Nanobody mutations against a Deinococcus MutT/nudix family protein

The target was a MutT/nudix family protein from Deinococcus.

Target sequence: MSTTEYVSGLWALIGHRPVNWAGACALVLNGAGEVLLQRRQDTGGWGTPGGIAELGEALEDTLRRELQEETGLRPLEVQLLTVVSGAETHVQLPNGDEFYQVTAVYVVSGWEGKPAPDGAEGTELRFFPLDALPAGLGPVDRHALDLLRVCWSVQ

Starting nanobody, numbered sequentially along the chain: QVQLQESGGGLVQAGGSLRLSCAASGFTTSLYIIGWYRQAPGKEREFVAWIILVNLTKYADSVKGRFTISRDNAKNTVYLQMNSLKPEDTAVYYCARIDIDGEKVTRYWGQGTQVTVSS

The predicted pose of the binder on its target:
Amino acid sequence: MSTTEYVSGLWALIGHRPVNWAGACALVLNGAGEVLLQRRQDTGGWGTPGGIAELGEALEDTLRRELQEETGLRPLEVQLLTVVSGAETHVQLPNGDEFYQVTAVYVVSGWEGKPAPDGAEGTELRFFPLDALPAGLGPVDRHALDLLRVCWSVQ
Amino acid sequence: QVQLQESGGGLVQAGGSLRLSCAASGFTTSLYIIGWYRQAPGKEREFVAWIILVNLTKYADSVKGRFTISRDNAKNTVYLQMNSLKPEDTAVYYCARIDIDGEKVTRYWGQGTQVTVSS
């Protein structure tokens, strides 16, 4: 999660009251059925590239901006797969701030560039087979990747 | 009502090509997974290919590189281009709408079109 002035400014006004965050994440899928994940600096676990929408930003633009920022990739083929929301998306940060995620999940099937981590939010980028995903995925990523894996495995 | 109508089957010599069409009515194909399956006499119906979204596709290993699935949203039609056909490709070909609800997979079948590949 990158810090935005909008989100920080809102919590400065309302205290630790829970909010809904709109955001987007990318399922960057190659032709071998592998998905790009980033190693998170804060947890050491793996997750999809993505982030919070800036004020007034369309969610596809959030996806494109965050993917470029975090991985260096410029998406060419982007399509909405699903929206993950609801009680299971709850997060409480160590400082007491709380939020629920409303995350548009986009499949990215074509791109330009070579994956390069940003060094701040993620330390490593790697493709994982959908049938051999790493442990420690957050609830939104787990939901999105499980849906994609089920779709990919349909025969 | 929801309907899928296959066409384009026929008799073709080995090495030849056919294009199958799956015309949908009663729903918009771009909102669903659409697949092609085939069934040879005495065998179980087997997966051939599917398309989701605009161009996310998957193929059975036996047809990779020879078959191409595509979608024309303006015509609400999904195609299967079959090249380098072999006698083993002889089957009734079905298109299907594939609905996924959690772990439950439901398929809504068309009536099928016969493809016969002579040696």

Nothing was measured at the bench, and all structures and binding effects described here are computed predictions.

The first candidate carried R107N in the nanobody's CDR3, where the arginine had hydrogen-bonded to the backbone of target Q155. It was a far poorer predicted binder than the starting design, which remained the reference. No reliable binding arrangement emerged, so new contacts could not be assigned. Asparagine may have been too short to reach Q155.

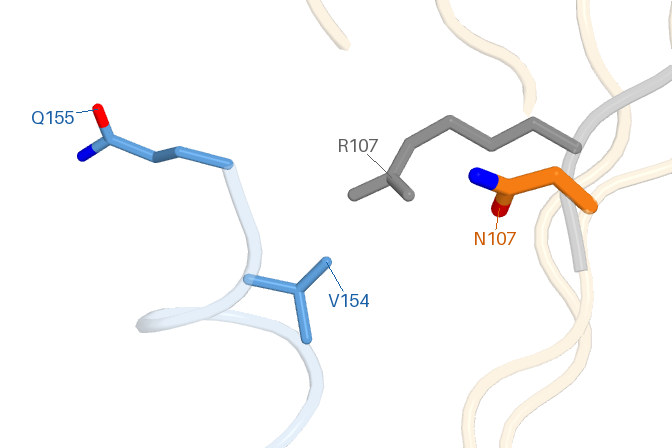
R107N is shown near target V154 and Q155, with the old side chain gray, the new one orange and target residues blue. Throughout, dashed lines are the polar contacts of just the one model drawn; only those that persist from model to model count as bonds in the text.

The next candidate combined I33M in CDR1, L56F in CDR2 and R107Y. I33 had touched target C151, L56 had rested against target L29 and W152, and R107 had bonded to Q155. Together the mutations were expected to enhance affinity greatly, and all three entered the reference. M33 reached target V154 as well as C151, F56 added target L130 and L148, and Y107 kept the backbone bond. Elsewhere, binder L53 gained target L81, while binder N55 lost a hydrogen bond to target S109. Fuller coverage of a hydrophobic surface probably helped, though this comparison could not divide the credit.

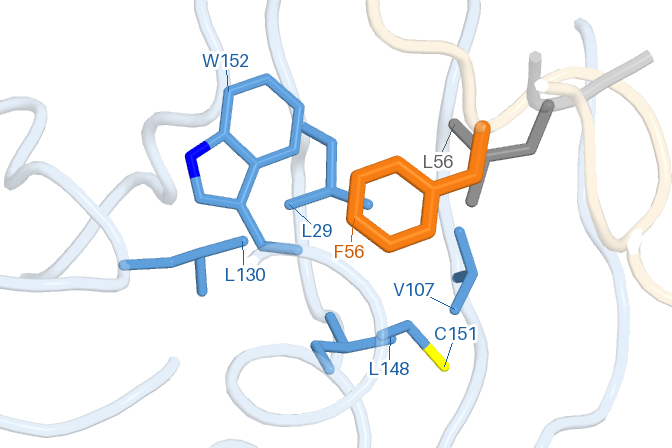
L56F is shown among target L29, V107, L130, L148, C151 and W152.

T29V changed a CDR1 residue that had no lasting contact with the target. The modelled interaction got stronger, and this candidate became the reference. V29 also stayed clear of the target, but the CDR2 contacts changed: I52 met target C151, F56 gained target Q79 and L81, and binder L53 and V54 let go of Q79. An indirect effect on the loop is possible, but contacts at position 29 did not explain the gain.

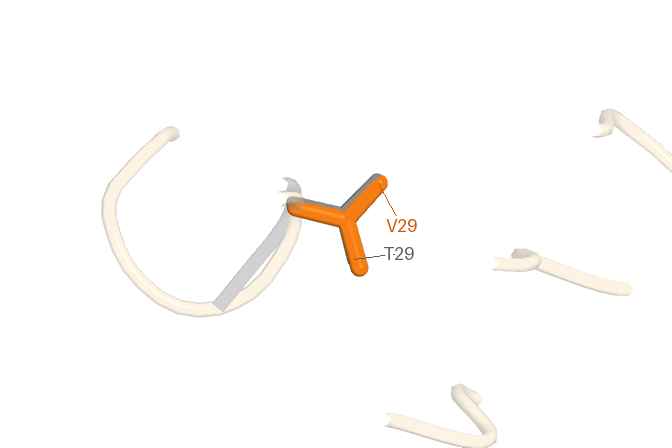
T29V is shown with no target residue close enough to draw.

F56K and K58E in CDR2 were tried with I100W in CDR3. F56 had sat among target Q79, L81, V107, L148 and W152. K58 had lain against W152 and bonded to its backbone, and I100 had touched target V150 and V154. The combination was predicted to diminish binding sharply and was dropped. The nanobody could not be placed with confidence. A charge in the hydrophobic patch, loss of the lysine's hydrogen bond and the bulk of tryptophan were all plausible causes.

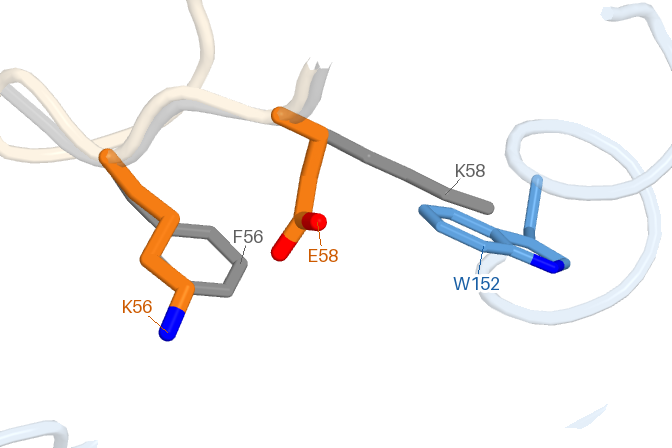
F56K and K58E are shown beside target W152.

Another candidate brought together M33R, T57I and I100L, one in each CDR. M33 had contacted target C151 and V154, T57 had hydrogen-bonded to target Q79 through both backbone and side chain, and I100 had touched V150 and V154. It was predicted to bind much more weakly, leaving the reference unchanged. The nanobody shifted on the target. R33 added a bond to the C151 backbone and L100 kept the old contacts, but I57 only grazed target W152, and binder F56 lost Q79 and L81. Isoleucine lacks threonine's hydroxyl, so a loosened hold on Q79 may have contributed.

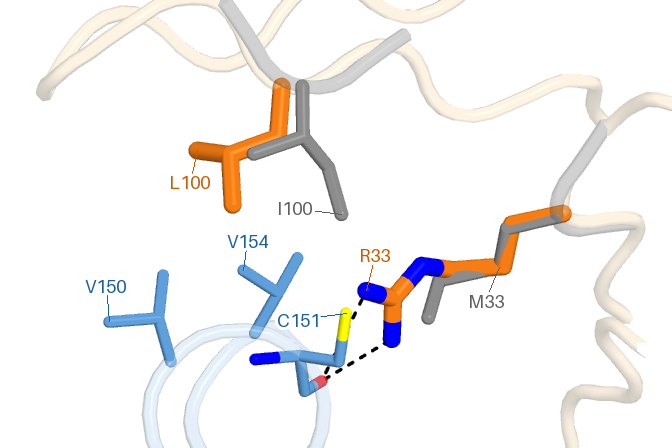
M33R and I100L are shown with target V150, C151 and V154.

L31D in CDR1 and V105P in CDR3 replaced two residues without persistent target contacts. The pair was predicted to boost binding and was carried into the reference. D31 remained off the interface, P105 just brushed target V154, and binder I100 lost its contact with that residue. These small changes did not account for the gain. Proline may have stiffened CDR3, or aspartate may have suited a position facing water.

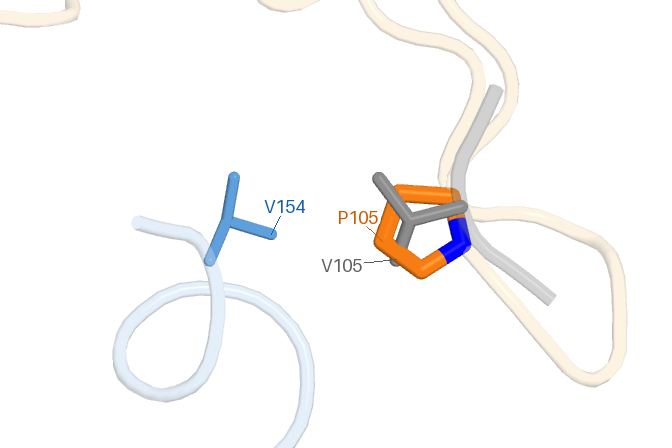
V105P is shown next to target V154.

F56Y and I100Y placed tyrosines where F56 had occupied the patch around target L81, L148 and W152, and where I100 had touched target V150. The modelled interaction became much weaker, and neither was kept. Y100 still met V150, while Y56 exchanged W152 for target C151. Binder W50 lost its W152 contact, K58 its bond to W152, and T57 its backbone bond to Q79. An added hydroxyl at position 56 may have unsettled CDR2, although its effect was not separated from that of I100Y.

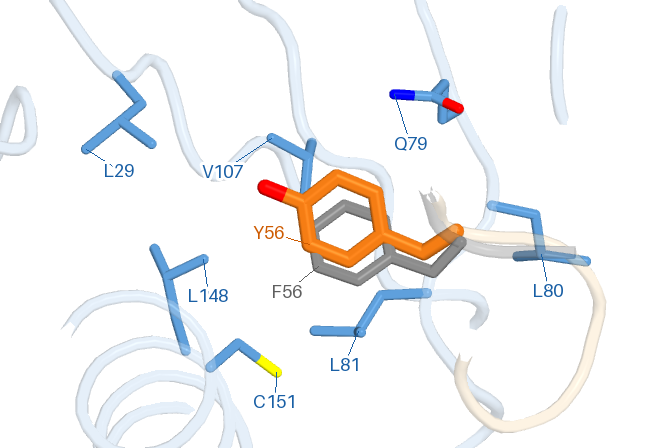
F56Y is shown among target L29, Q79, L80, L81, V107, L148 and C151.

M33F alone replaced the methionine lying against target C151 and V154. It was expected to reduce affinity, so M33 stayed. The phenylalanine touched the same residues, but binder I52 lost C151 and binder I100 lost V150. A rigid ring probably accommodated its neighbours less well than the flexible methionine had.

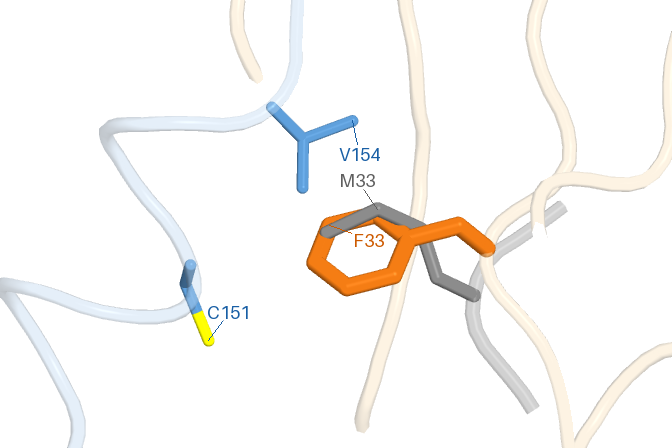
M33F is shown against target C151 and V154.

F56L restored the starting leucine where the ring had contacted target Q79, L81, V107, L148 and W152. This gave a much poorer predicted binder, and the reference kept F56. L56 retained Q79, V107 and W152 but missed both target leucines, and binder L53 also lost L81. The smaller side chain apparently could not span the patch between the target's strands and helix.

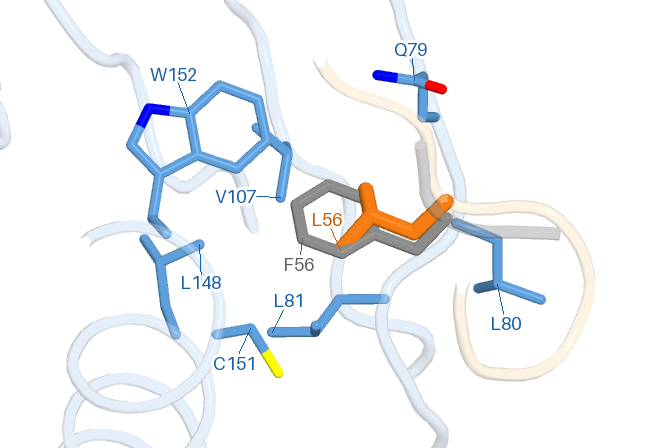
F56L is shown with target Q79, L80, L81, V107, L148, C151 and W152.

F56L was then paired with Y107D, altering both the ring in that patch and the tyrosine bonded to the backbone of target Q155. A large reduction in affinity was expected, and the candidate was set aside. There was no dependable structure of the complex to inspect. F56L had been costly alone, and aspartate, like asparagine earlier, may have fallen short of Q155.

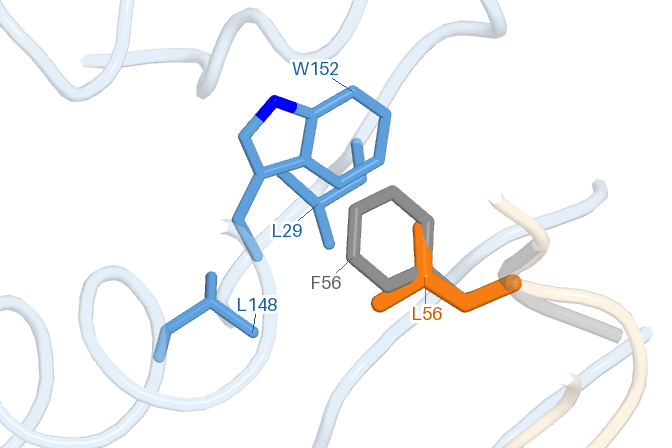
F56L is shown near target L29, L148 and W152.

I52L moved a side-chain branch in the CDR2 residue that had touched target C151. The mutation was predicted to diminish binding greatly and was not retained. L52 made only glancing contact with target L81 and C151. Binder W50 lost its bond to the V154 backbone, L53 lost L81 and F56 lost L148, although binder V54 and P105 settled against target L80 and V154, respectively. Isoleucine's shape seemed to support the fit of the surrounding loop.

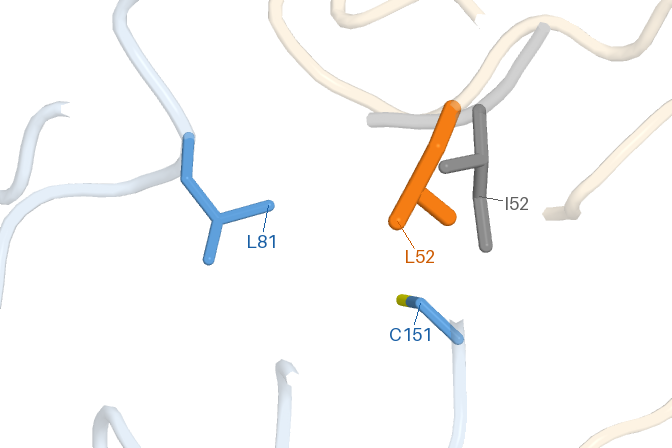
I52L is shown beside target L81 and C151.

L53I and F56L changed two CDR2 residues that had shared target L81, with F56 also covering the rest of its patch. The candidate was predicted to bind far more weakly than the reference, which stood. I53 kept L81, but L56 held only target V107. A new backbone bond from binder N55 to target Q79 apparently could not make up for the lost hydrophobic contact.

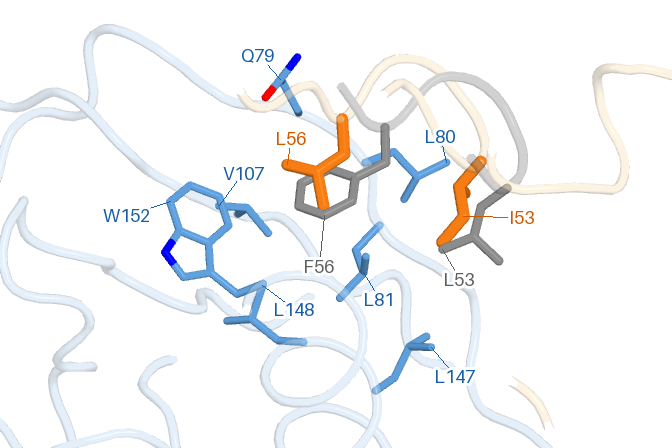
F56L and L53I are shown among target Q79, L80, L81, V107, L147, L148 and W152.

K58D came with P105L. The lysine had lain along target W152 and bonded to its backbone, while the proline had scarcely reached target V154. The modelled interaction got far weaker, and both mutations were discarded. L105 made fuller contact with V154, but D58 only skimmed W152 and Q155. Binder W50 lost W152, and binder Y107 lost its bond to Q155. Aspartate is short and cannot donate lysine's hydrogen bond, a likely explanation, though removing the proline may also have mattered.

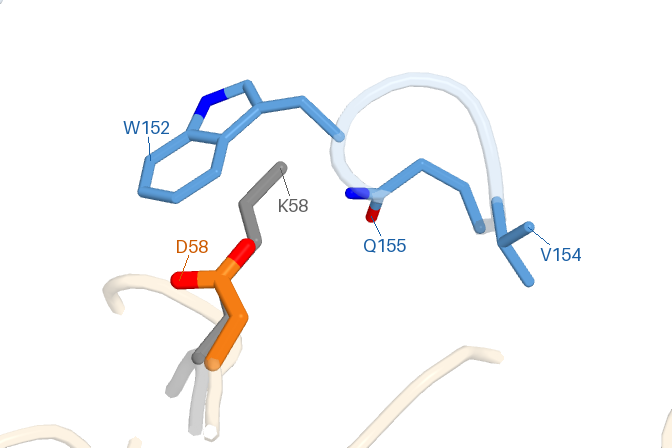
K58D is shown with target W152, V154 and Q155.

F56L was also tried with I98F, changing the ring at the target's L81 patch and a CDR3 isoleucine that had rested on target V154. The result was a far poorer predicted binder that did not replace the reference. Its placement on the target was too uncertain to give contacts. F98 may have crowded V154, but F56L could have accounted for much of the loss.

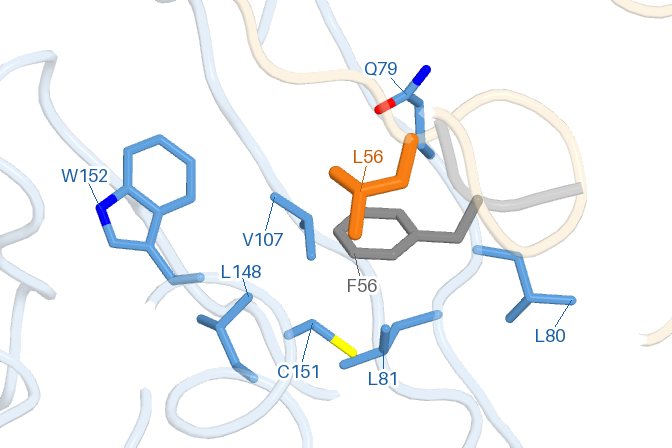
F56L is shown beside target Q79, L80, L81, V107, L148, C151 and W152.

F56L and Y107R returned two starting residues, at the hydrophobic patch and at the bond to target Q155. They were expected to reduce affinity substantially and were not adopted. R107 preserved the bond, but L56 touched only target L29. Binder L53 moved onto target Q79 and V107, and binder V54 onto target E77, while T57 lost its Q79 bonds and I52 lost C151. This pattern pointed more to a displaced CDR2 than to the arginine.

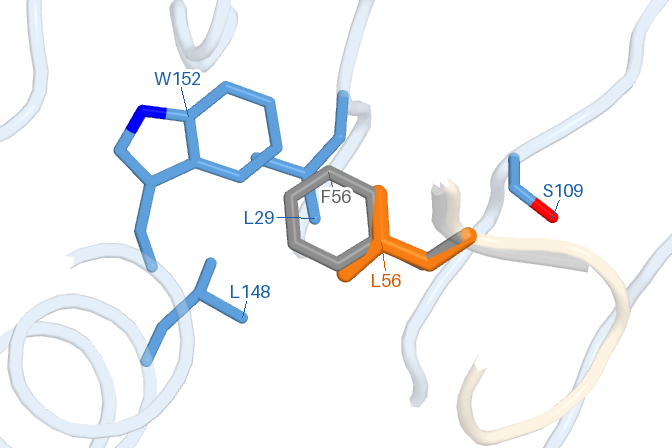
F56L is shown with target L29, S109, L148 and W152.

F56I put a branched aliphatic residue in place of the ring that had bridged target Q79, L81 and V107 to L148 and W152. Much weaker binding was predicted, and F56 remained. I56 touched the target's strand residues Q79, L80, L81 and V107 but no longer reached the helix, and binder T57 lost its bonds to Q79. Like leucine, isoleucine seemed too small to cover the whole patch.

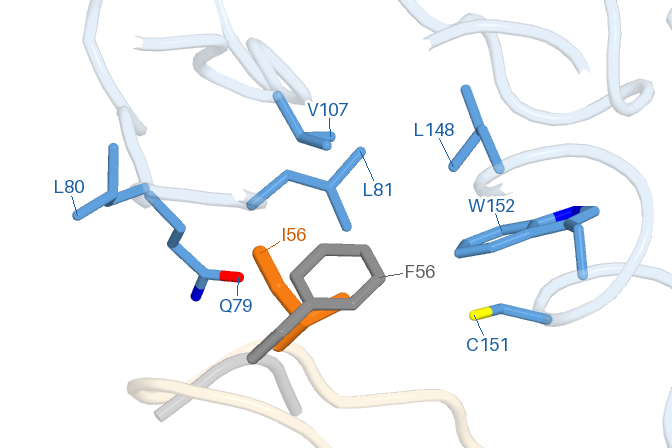
F56I is shown among target Q79, L80, L81, V107, L148, C151 and W152.

M33R, F56L and Y107R together altered the residues contacting target C151 and V154, the hydrophobic patch, and Q155. The modelled interaction weakened greatly, so the reference held. The nanobody changed position, with R33 bonding to the C151 backbone, R107 bonding to Q155 and L56 touching target L29 and W152. Binder L53 and V54 regained Q79, but W50 no longer lay against target V154, I52 lost C151 and T57 lost its backbone bond to Q79. The new bonds apparently did not compensate for a poorer fit.

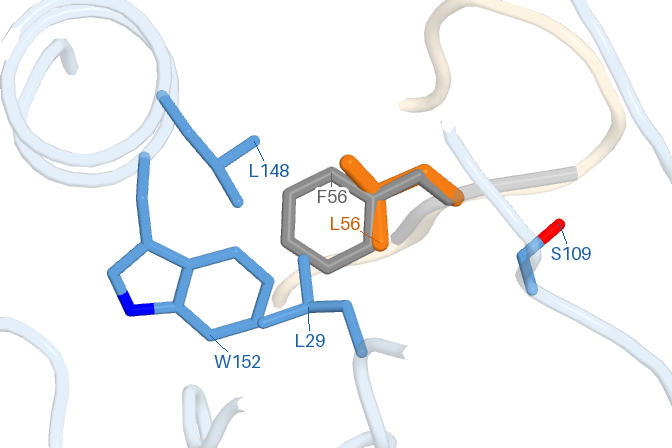
F56L is shown near target L29, S109, L148 and W152.

L53I by itself changed the CDR2 leucine that had rested on target L81. It was predicted to diminish binding severely and was not kept. I53 still touched L81 and added target L147, so the contacts did not explain the result. Branching closer to the backbone may have strained the loop.

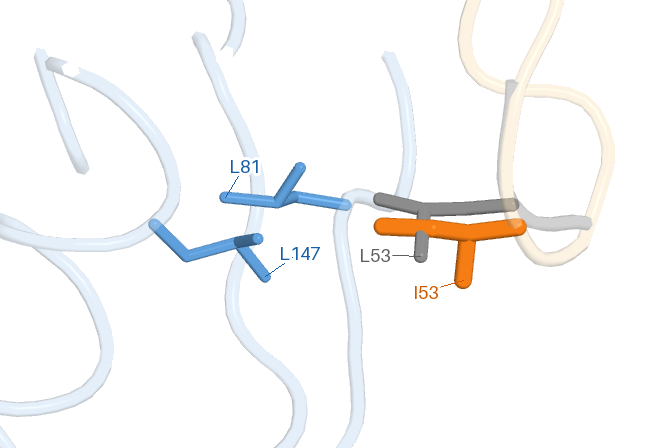
L53I is shown beside target L81 and L147.

The best design carried T29V, L31D, I33M, L56F, V105P and R107Y. It was predicted to bind far more tightly than the starting nanobody, and its interface was modelled with confidence.

Final nanobody: QVQLQESGGGLVQAGGSLRLSCAASGFTVSDYMIGWYRQAPGKEREFVAWIILVNFTKYADSVKGRFTISRDNAKNTVYLQMNSLKPEDTAVYYCARIDIDGEKPTYYWGQGTQVTVSS

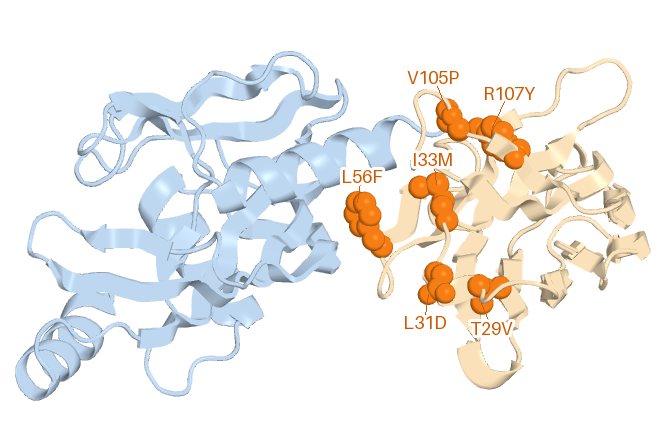
The final complex is shown with the target pale blue, the binder pale orange and side chains that differ from the start as orange spheres.

The predictions favored a binder that covered the target's strands around Q79, L81 and V107, its helix from L148 to W152, and its tail at V154 and Q155. The clearest preference was for phenylalanine at binder position 56, bridging strands and helix, where leucine or isoleucine alone caused a large predicted loss. Shape also mattered at binder I52 and L53, which did not tolerate exchange for their isomers, and flexible M33 was preferred to phenylalanine against C151 and V154.

The favored binder also kept hydrogen bonds from T57 to target Q79, K58 to target W152, W50 to target V154, and Y37 and Y107 to target Q155, with its F47, I98 and I100 supplying nonpolar contact. Valine at 29 and the D31 and P105 pair improved predicted binding with little direct contact. The predictions argued against short polar residues at 107. They also disfavored lysine or tyrosine at 56, acids at 58, arginine at 33, isoleucine at 57 and aromatics at 98 or 100, although these were tried only in combinations and their individual costs remained uncertain.